User: The target is endocuticle structural protein SgAbd-6 from Schistocerca gregaria.

Target sequence: QKPGEAVILEQSIDNDGLGQYTFGFKTSDGLIRQEQGVVKNQGTENEALEVRGTITWLGADGKDYSINFVADENGFQPQYTQ

Starting antibody Fv, numbered sequentially along each chain: VH: QVQLQESGPGLVKPSETLSLTCTVSGFSVTTSTVHWVRQAPGKGLEWLGVIYANGYTDYNTPFTSRLTISVDTSKNQFSLKLSSVTAADTAVYYCARRTNFLLDHWGQGTLVTVSS VL: EIVLTQSPDFQSVTPKEKVTITCRASQSVHDQLHWYQQKPDQSPKLLIKHISELQSGIPSRFSGSGSGTDFTLTINSLEAEDAATYYCQQDLSYRYTFGQGTKLEIK

Folding the sequences together gives this model.
Amino acid sequence: QKPGEAVILEQSIDNDGLGQYTFGFKTSDGLIRQEQGVVKNQGTENEALEVRGTITWLGADGKDYSINFVADENGFQPQYTQ
Amino acid sequence: QVQLQESGPGLVKPSETLSLTCTVSGFSVTTSTVHWVRQAPGKGLEWLGVIYANGYTDYNTPFTSRLTISVDTSKNQFSLKLSSVTAADTAVYYCARRTNFLLDHWGQGTLVTVSS
Amino acid sequence: EIVLTQSPDFQSVTPKEKVTITCRASQSVHDQLHWYQQKPDQSPKLLIKHISELQSGIPSRFSGSGSGTDFTLTINSLEAEDAATYYCQQDLSYRYTFGQGTKLEIK
Repeated sequence: QKPGEAVILEQSIDNDGLGQYTFGFKTSDGLIRQEQGVVKNQGTENEALEVRGTITWLGADGKDYSINFVADENGFQPQYTQ
Repeated sequence: QVQLQESGPGLVKPSETLSLTCTVSGFSVTTSTVHWVRQAPGKGLEWLGVIYANGYTDYNTPFTSRLTISVDTSKNQFSLKLSSVTAADTAVYYCARRTNFLLDHWGQGTLVTVSS
Repeated sequence: EIVLTQSPDFQSVTPKEKVTITCRASQSVHDQLHWYQQKPDQSPKLLIKHISELQSGIPSRFSGSGSGTDFTLTINSLEAEDAATYYCQQDLSYRYTFGQGTKLEIK
């Protein structure tokens, strides 16, 4: 697949309108992203969005690589795994 | 309602090509991702491959030289061909639709026996 | 390839007992671990998604737990109709894999 010409193979989004959502997509060049968002402490002064997710790709060596992450009031927090 | 139904010959001779169809209803083949999975008698599930709504495919590594998954939009059908079969390819073959990244609708399966 | 190894391969169980089945992944699959139930002569049925989320219509006696590489399916009070083979499955990568299966029979 040519760079810059990747296409979305699948995507979905589900938002309950109550402070939770899921979102994901998969591309033809080997990228998979999935995440879930939750609004913490809804309705208070400490209301904050927390997003948890994974990003997966197929490396040039044929191995699956992934990171998981949390993005919240403390910023983006990735963790690399193989 | 969403339904998938596999069909094929039931018996295939060694070295020939196994050909199956998956006829679907309740959704369009141009909007869905379909996977093929098989199960040898008394054994577990083995993922074979996938065809995406836009026609792209991906195959499990042991099958890349023998497997072709395709779609016929005019017939609302998916197809699987597995060439050069041996007795090890005897199995129940399933097609399954993937929705929201989950295999949530499966066909009934069709048994294919590879025998002389 | 991400290998999923289930334990046990087979278990003879008594109704009303608590049953646990484990699945270990050869590398972290994060929360991309799902469970399927296959009753005799039937196609597989999605049971639990993303470790612990019950699919619609699945009885609450089923639950899932775990993280990363180690996962558990629990049937809290076994019913006779739960006699089936159970598979874990990962979709972290493009290449799906299934565990080898755990067969439960009623004693």

Model: All structures and outcomes here are computed predictions, untested by experiment.

User: Hypothetically, would glutamate in place of heavy Tyr52, in CDR-H2, make binding worse or better?

Model: The starting design has no reliable placement on the target, so the tyrosine's contacts are unknown. Predicted binding is worse. The variant cannot be placed either, leaving the cause open.

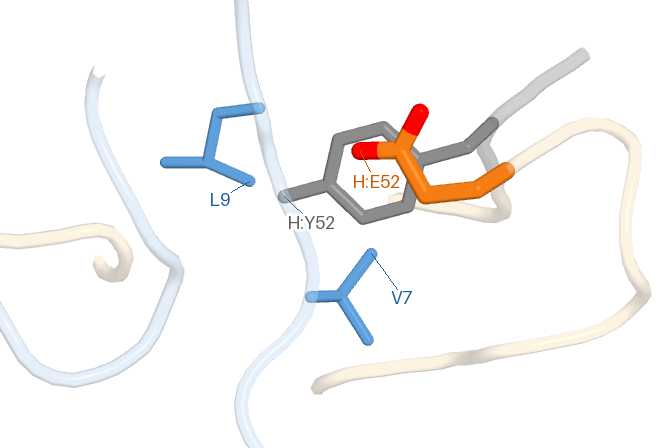
Glutamate in place of heavy Tyr52 near target Val7 and Leu9, with the old binder overlaid on the new pose, the old side chain gray, the new orange and target residues blue. In every panel, a dashed line is a polar contact in that particular model; some don't hold up in repeat predictions, and the text doesn't count them.

User: What would you expect from glutamine in place of heavy Phe101, in CDR-H3, whose contacts are also unknown?

Model: Expect weaker binding, likely. The aromatic ring may matter, but there is no dependable structure to show how.

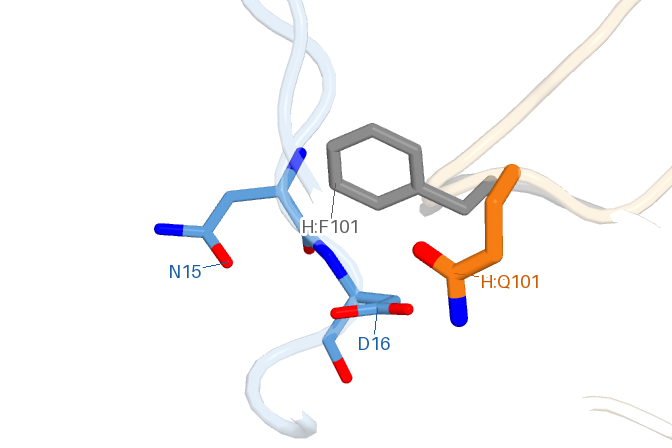
Glutamine in place of heavy Phe101, old binder overlaid, with target Asn15 and Asp16.

User: True or false: leucine in place of light Tyr94, in CDR-L3 and without known partners, loosens predicted binding.

Model: True, the variant is predicted to bind less tightly. Its position is too uncertain to suggest why.

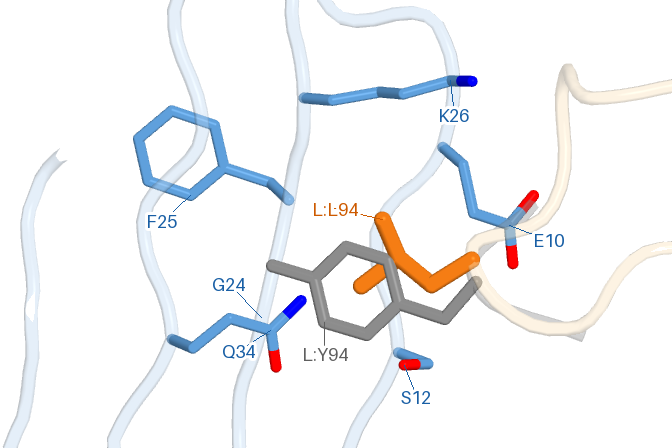
Leucine in place of light Tyr94, old binder overlaid, with target Glu10, Phe25, Lys26 and Gln34.

User: Evaluate threonine in place of that same light Tyr94: better binder, worse binder, or equivalent?

Model: A worse binder, as modelled, again without trustworthy contacts. The starting design remains the running best.

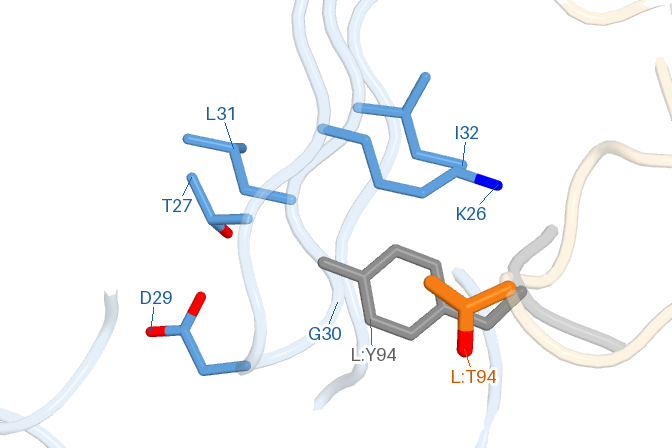
Threonine in place of light Tyr94, with target Lys26, Gly30 and Ile32.

User: Hypothetically, would threonine in place of neighbouring light Ser93, its contacts likewise unknown, make binding worse or better?

Model: Slightly better, by prediction, and this becomes the running best. The complex now has a credible arrangement, with light Thr93 against target Asp64. Threonine keeps the hydroxyl and adds a methyl group, which may improve packing or steady the loop.

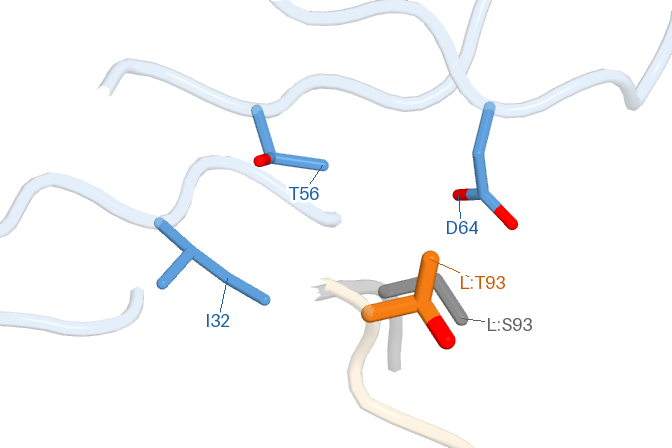
Threonine in place of light Ser93, with target Ile32, Thr56 and Asp64.

User: What would you expect from glutamine in place of light His30? This CDR-L1 histidine rests against target Thr54, Asn68 and Thr81, and hydrogen-bonds to Ser66, Asn68 and Thr81.

Model: Expect roughly unchanged binding. The variant's placement becomes uncertain, so contacts cannot explain the tie. Histidine stays.

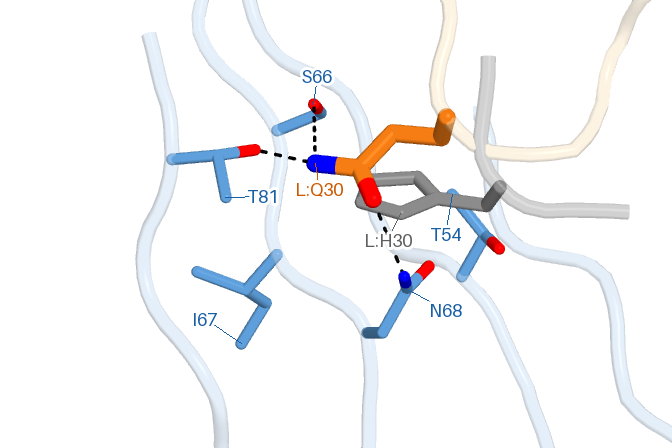
Glutamine in place of light His30, with target Thr54, Ser66, Asn68 and Thr81.

User: True or false: serine in place of light Gln27, a CDR-L1 residue that only grazes target Gln82, weakens predicted binding relative to the running best.

Model: False; predicted binding is roughly equal. Serine makes no lasting contact, and despite small shifts elsewhere, this position seems peripheral. The mutation is not kept.

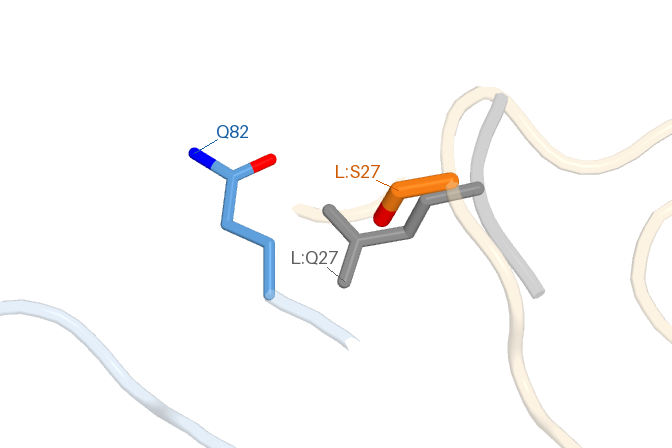
Serine in place of light Gln27, with target Gln82.

User: Evaluate asparagine in place of light Leu92: better, worse, or equivalent? This CDR-L3 leucine lies against target Ser66 and makes a backbone hydrogen bond to Thr56.

Model: A worse binder, in the prediction, with no settled placement. Leucine's nonpolar bulk may help seat the loop in a way that polar asparagine cannot.

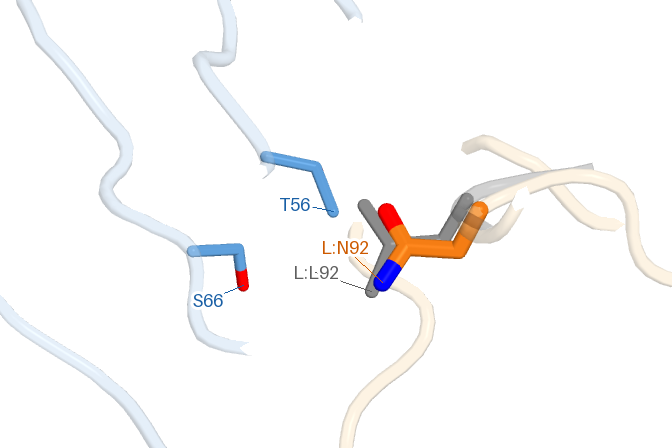
Asparagine in place of light Leu92, with target Thr56 and Ser66.

User: Hypothetically, would glutamine in place of heavy Tyr52 make binding worse or better? In the running best, the tyrosine touches target Leu9 and Lys26.

Model: Worse, as computed, and the new contacts are unclear. Glutamate also lost ground here, suggesting that a broad ring suits target Leu9 better than a flexible polar side chain.

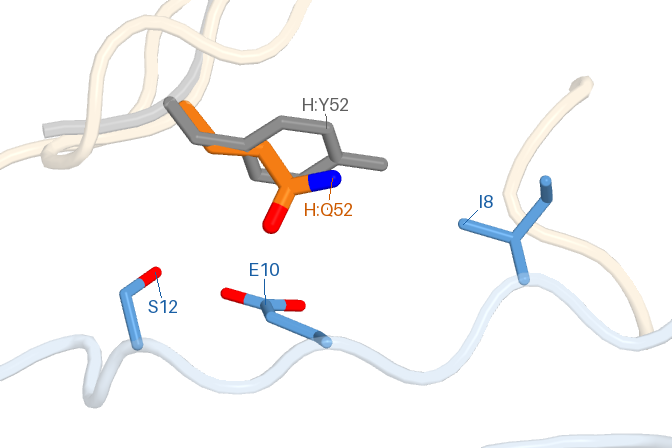
Glutamine in place of heavy Tyr52, old binder overlaid, with target Ile8, Glu10 and Ser12.

User: What would you expect from three light mutations together: glutamate in place of Asp31, lysine in place of Gln32 and leucine in place of Tyr94? The aspartate skims target Thr54, the glutamine hydrogen-bonds to target Gln34, and the tyrosine brushes target Lys26, Ile32 and Asp64.

Model: Expect slightly stronger binding, probably; all three join the running best. Light Glu31 grazes target Thr54 and Asn68. Light Lys32 keeps the hydrogen bond and lies along target Gln34 and Thr54, while light Leu94 nestles against target Lys26 and Ile32. Closer packing may explain the gain, but no single mutation can take credit, and that leucine alone was unfavorable in the starting design.

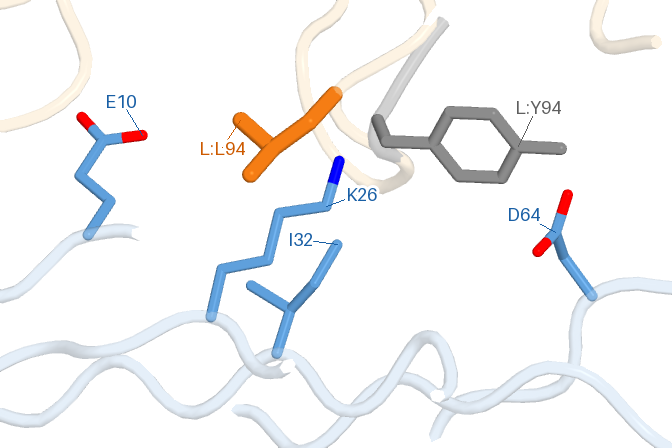
Leucine in place of light Tyr94, with target Glu10, Lys26, Ile32 and Asp64.

User: True or false: serine in place of light Lys32, which has those contacts with target Gln34 and Thr54, loosens predicted binding.

Model: False; modelled binding is about equal. Serine has no stable partner, but light Leu92 now presses on target Thr56 and light Tyr96 hydrogen-bonds to target Lys26, perhaps compensating. Lysine stays, though it appears dispensable.

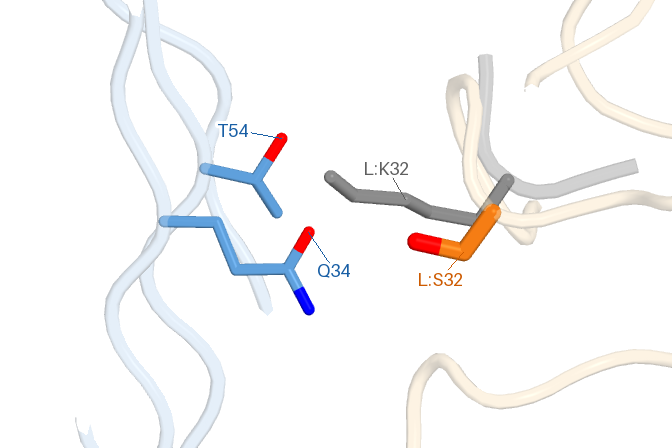
Serine in place of light Lys32, with target Gln34 and Thr54.

User: Evaluate tyrosine in place of heavy Arg98, asparagine in place of heavy Phe101 and tyrosine in place of light Thr93 together: better, worse, or equivalent? The arginine forms a salt bridge with target Glu10, the phenylalanine covers target Glu10, Ser12, Gly24, Phe25 and Gln34, and the threonine meets target Asp64.

Model: A far worse binder, by prediction, with no convincing placement. Removing a well-packed ring while adding two elsewhere could disrupt the fit, but the effects cannot be separated.

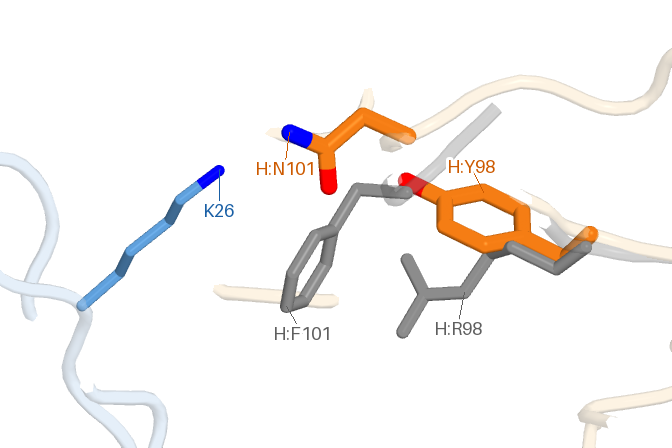
Asparagine in place of heavy Phe101 and tyrosine in place of heavy Arg98, old binder overlaid, with target Lys26.

User: Hypothetically, would threonine in place of heavy Arg98, the CDR-H3 residue salt-bridged to target Glu10, make binding worse or better?

Model: Far better, as predicted, making this the running best. Threonine hydrogen-bonds to target Glu10. Heavy Asn100 and Phe101 gain packing against target Ser12 and Gln11 respectively, and light Tyr96 hydrogen-bonds to target Lys26. A compact side chain plausibly satisfies the glutamate while letting its neighbours settle closer. Removing a positive charge near target Lys26 might also help.

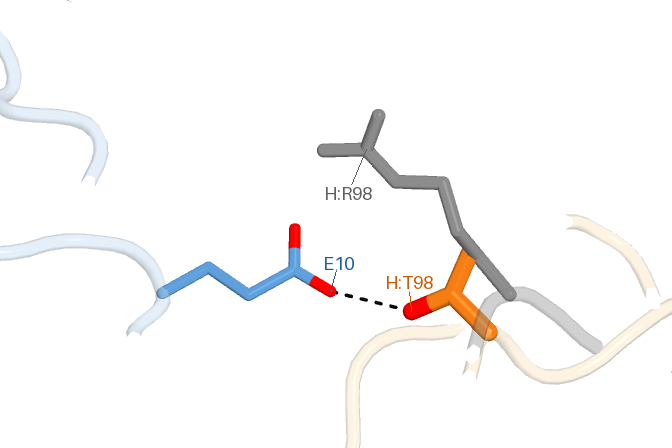
Threonine in place of heavy Arg98, with target Glu10.

User: What would you expect from valine in place of heavy Tyr56, phenylalanine in place of light His30 and glutamine in place of light Lys32? The CDR-H2 tyrosine spans target Val7, Leu9 and Ser28. The histidine touches target Thr54, Ile67 and Asn68 and hydrogen-bonds to Ser66; the lysine hydrogen-bonds to target Gln34.

Model: Expect weaker binding, likely. Valine reaches only target Leu9, phenylalanine packs broadly but loses the hydrogen bond, and glutamine still bonds to target Gln34. Light Leu94 also loses target Leu9 and Gly30. Reduced coverage or lost polar contact may be responsible, though no mutation is isolated.

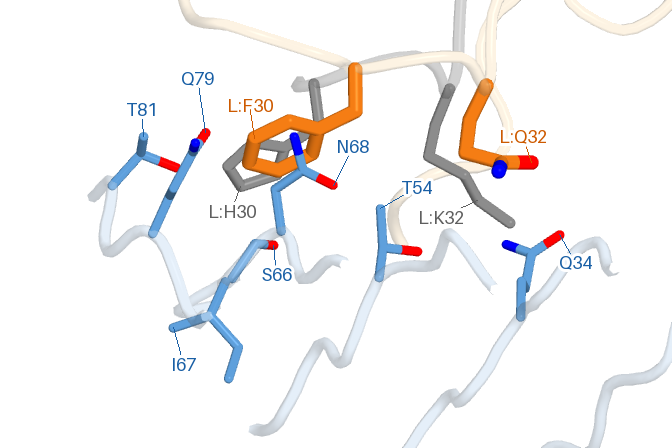
Phenylalanine in place of light His30 and glutamine in place of light Lys32, with target Gln34, Thr54, Ser66 and Asn68.

User: True or false: asparagine in place of light Leu92 weakens predicted binding in the current running best. The leucine still touches target Ser66 and bonds through its backbone to Thr56.

Model: True, it is computed to bind less tightly. Asparagine hydrogen-bonds to target Thr56 but gives up the Ser66 packing, and nearby CDR-L1 contacts rearrange. Two setbacks with this mutation suggest that leucine's shape matters.

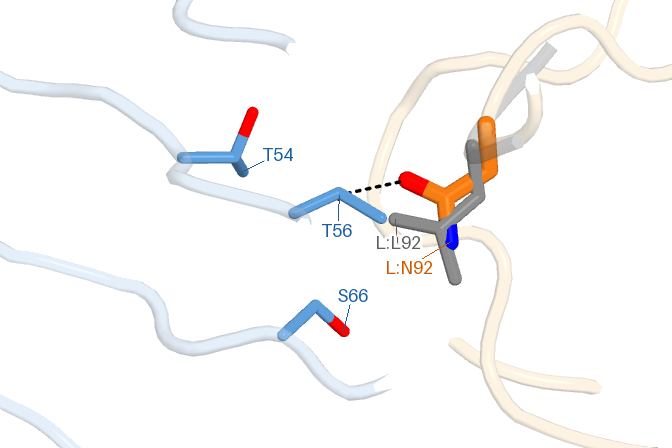
Asparagine in place of light Leu92, with target Thr54, Thr56 and Ser66.

User: Evaluate histidine in place of heavy Thr33: better, worse, or equivalent? This CDR-H1 threonine both presses against and hydrogen-bonds to target Glu10.

Model: Equivalent, as modelled, so threonine stays. Histidine keeps the packing without the bond, which may be expendable because heavy Thr98 also supplies one.

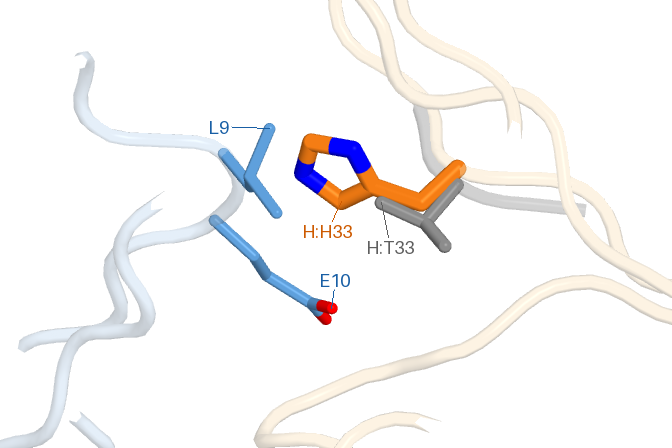
Histidine in place of heavy Thr33, with target Leu9 and Glu10.

User: Hypothetically, would histidine in place of heavy Thr98, which hydrogen-bonds to target Glu10, make binding worse or better?

Model: Far worse, in the prediction. Histidine bonds to and rests against target Glu10, but heavy Thr33 and Tyr52 lose their packing there, and heavy Tyr56 loses target Ser28. Although the light chain gains contacts, the ring probably crowds this site, as arginine may have done.

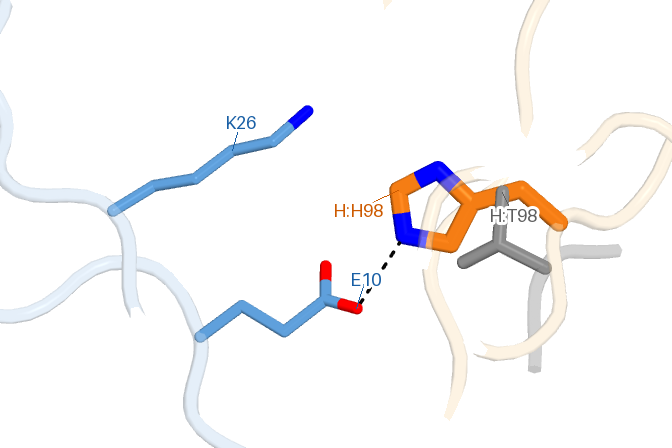
Histidine in place of heavy Thr98, with target Glu10 and Lys26.

User: What would you expect from valine in place of light Ile51, glutamine in place of light Glu53 and aspartate in place of light Leu92? The first two, in CDR-L2, have no persistent target contact; the leucine engages target Thr56 and Ser66.

Model: Expect weaker binding, likely. Valine stays clear, glutamine grazes target Gln36, and aspartate only skims target Ile32 and Thr56, losing the backbone bond and packing. Losing leucine is a plausible cause, given the asparagine variants, but the other mutations may contribute.

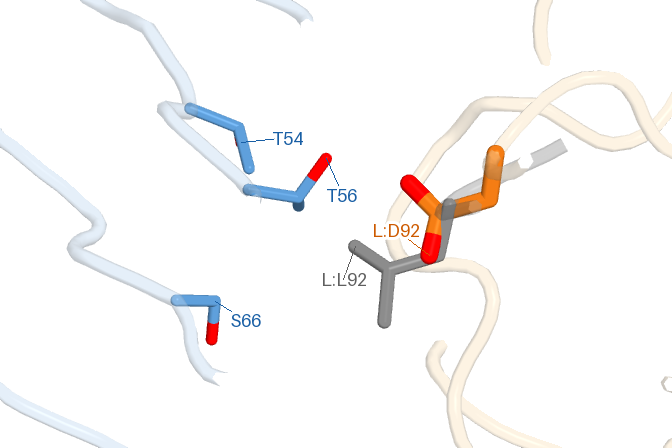
Aspartate in place of light Leu92, with target Thr54, Thr56 and Ser66.

User: Which design is best overall?

Model: The one with threonine in place of heavy Arg98 and, in the light chain, glutamate in place of Asp31, lysine in place of Gln32, threonine in place of Ser93 and leucine in place of Tyr94. It is predicted to bind far better than the start, with moderate confidence in its interface.

Final sequence: VH: QVQLQESGPGLVKPSETLSLTCTVSGFSVTTSTVHWVRQAPGKGLEWLGVIYANGYTDYNTPFTSRLTISVDTSKNQFSLKLSSVTAADTAVYYCARTTNFLLDHWGQGTLVTVSS VL: EIVLTQSPDFQSVTPKEKVTITCRASQSVHEKLHWYQQKPDQSPKLLIKHISELQSGIPSRFSGSGSGTDFTLTINSLEAEDAATYYCQQDLTLRYTFGQGTKLEIK

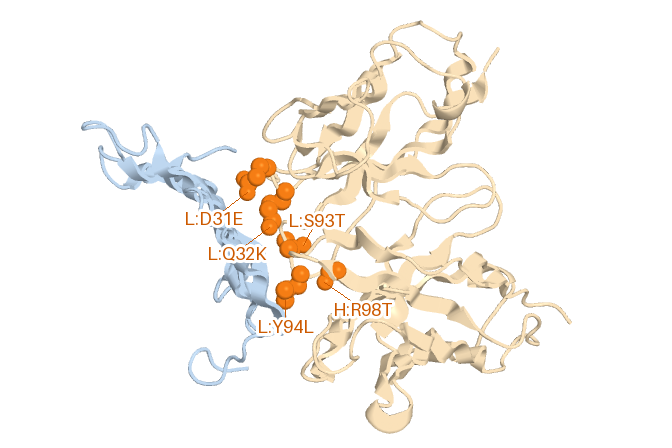
The whole final complex, with the target pale blue, the binder pale orange and side chains that differ from the start as orange spheres.

User: What does this target want from a binder?

Model: Most clearly, the predictions favor a small hydrogen-bonding side chain, threonine, at heavy position 98, facing target Glu10. They favor aromatic rings around it: heavy Phe101 across the strands bearing target Glu10 and Phe25, heavy Tyr52 against target Leu9 and, less certainly, heavy Tyr56 beside target Val7.

In the light chain, they favor Leu92 against target Ser66 and Thr93 against target Asp64. Light Leu94 offers nonpolar packing around target Ile32, but is supported only in combination. Light positions 27, 30 and 32 and heavy position 33 each tolerate another polar residue.

The predictions argue against bulk at heavy position 98, even when it brings a salt bridge, and against trading heavy Tyr52, heavy Phe101 or light Leu92 for amide or acidic side chains.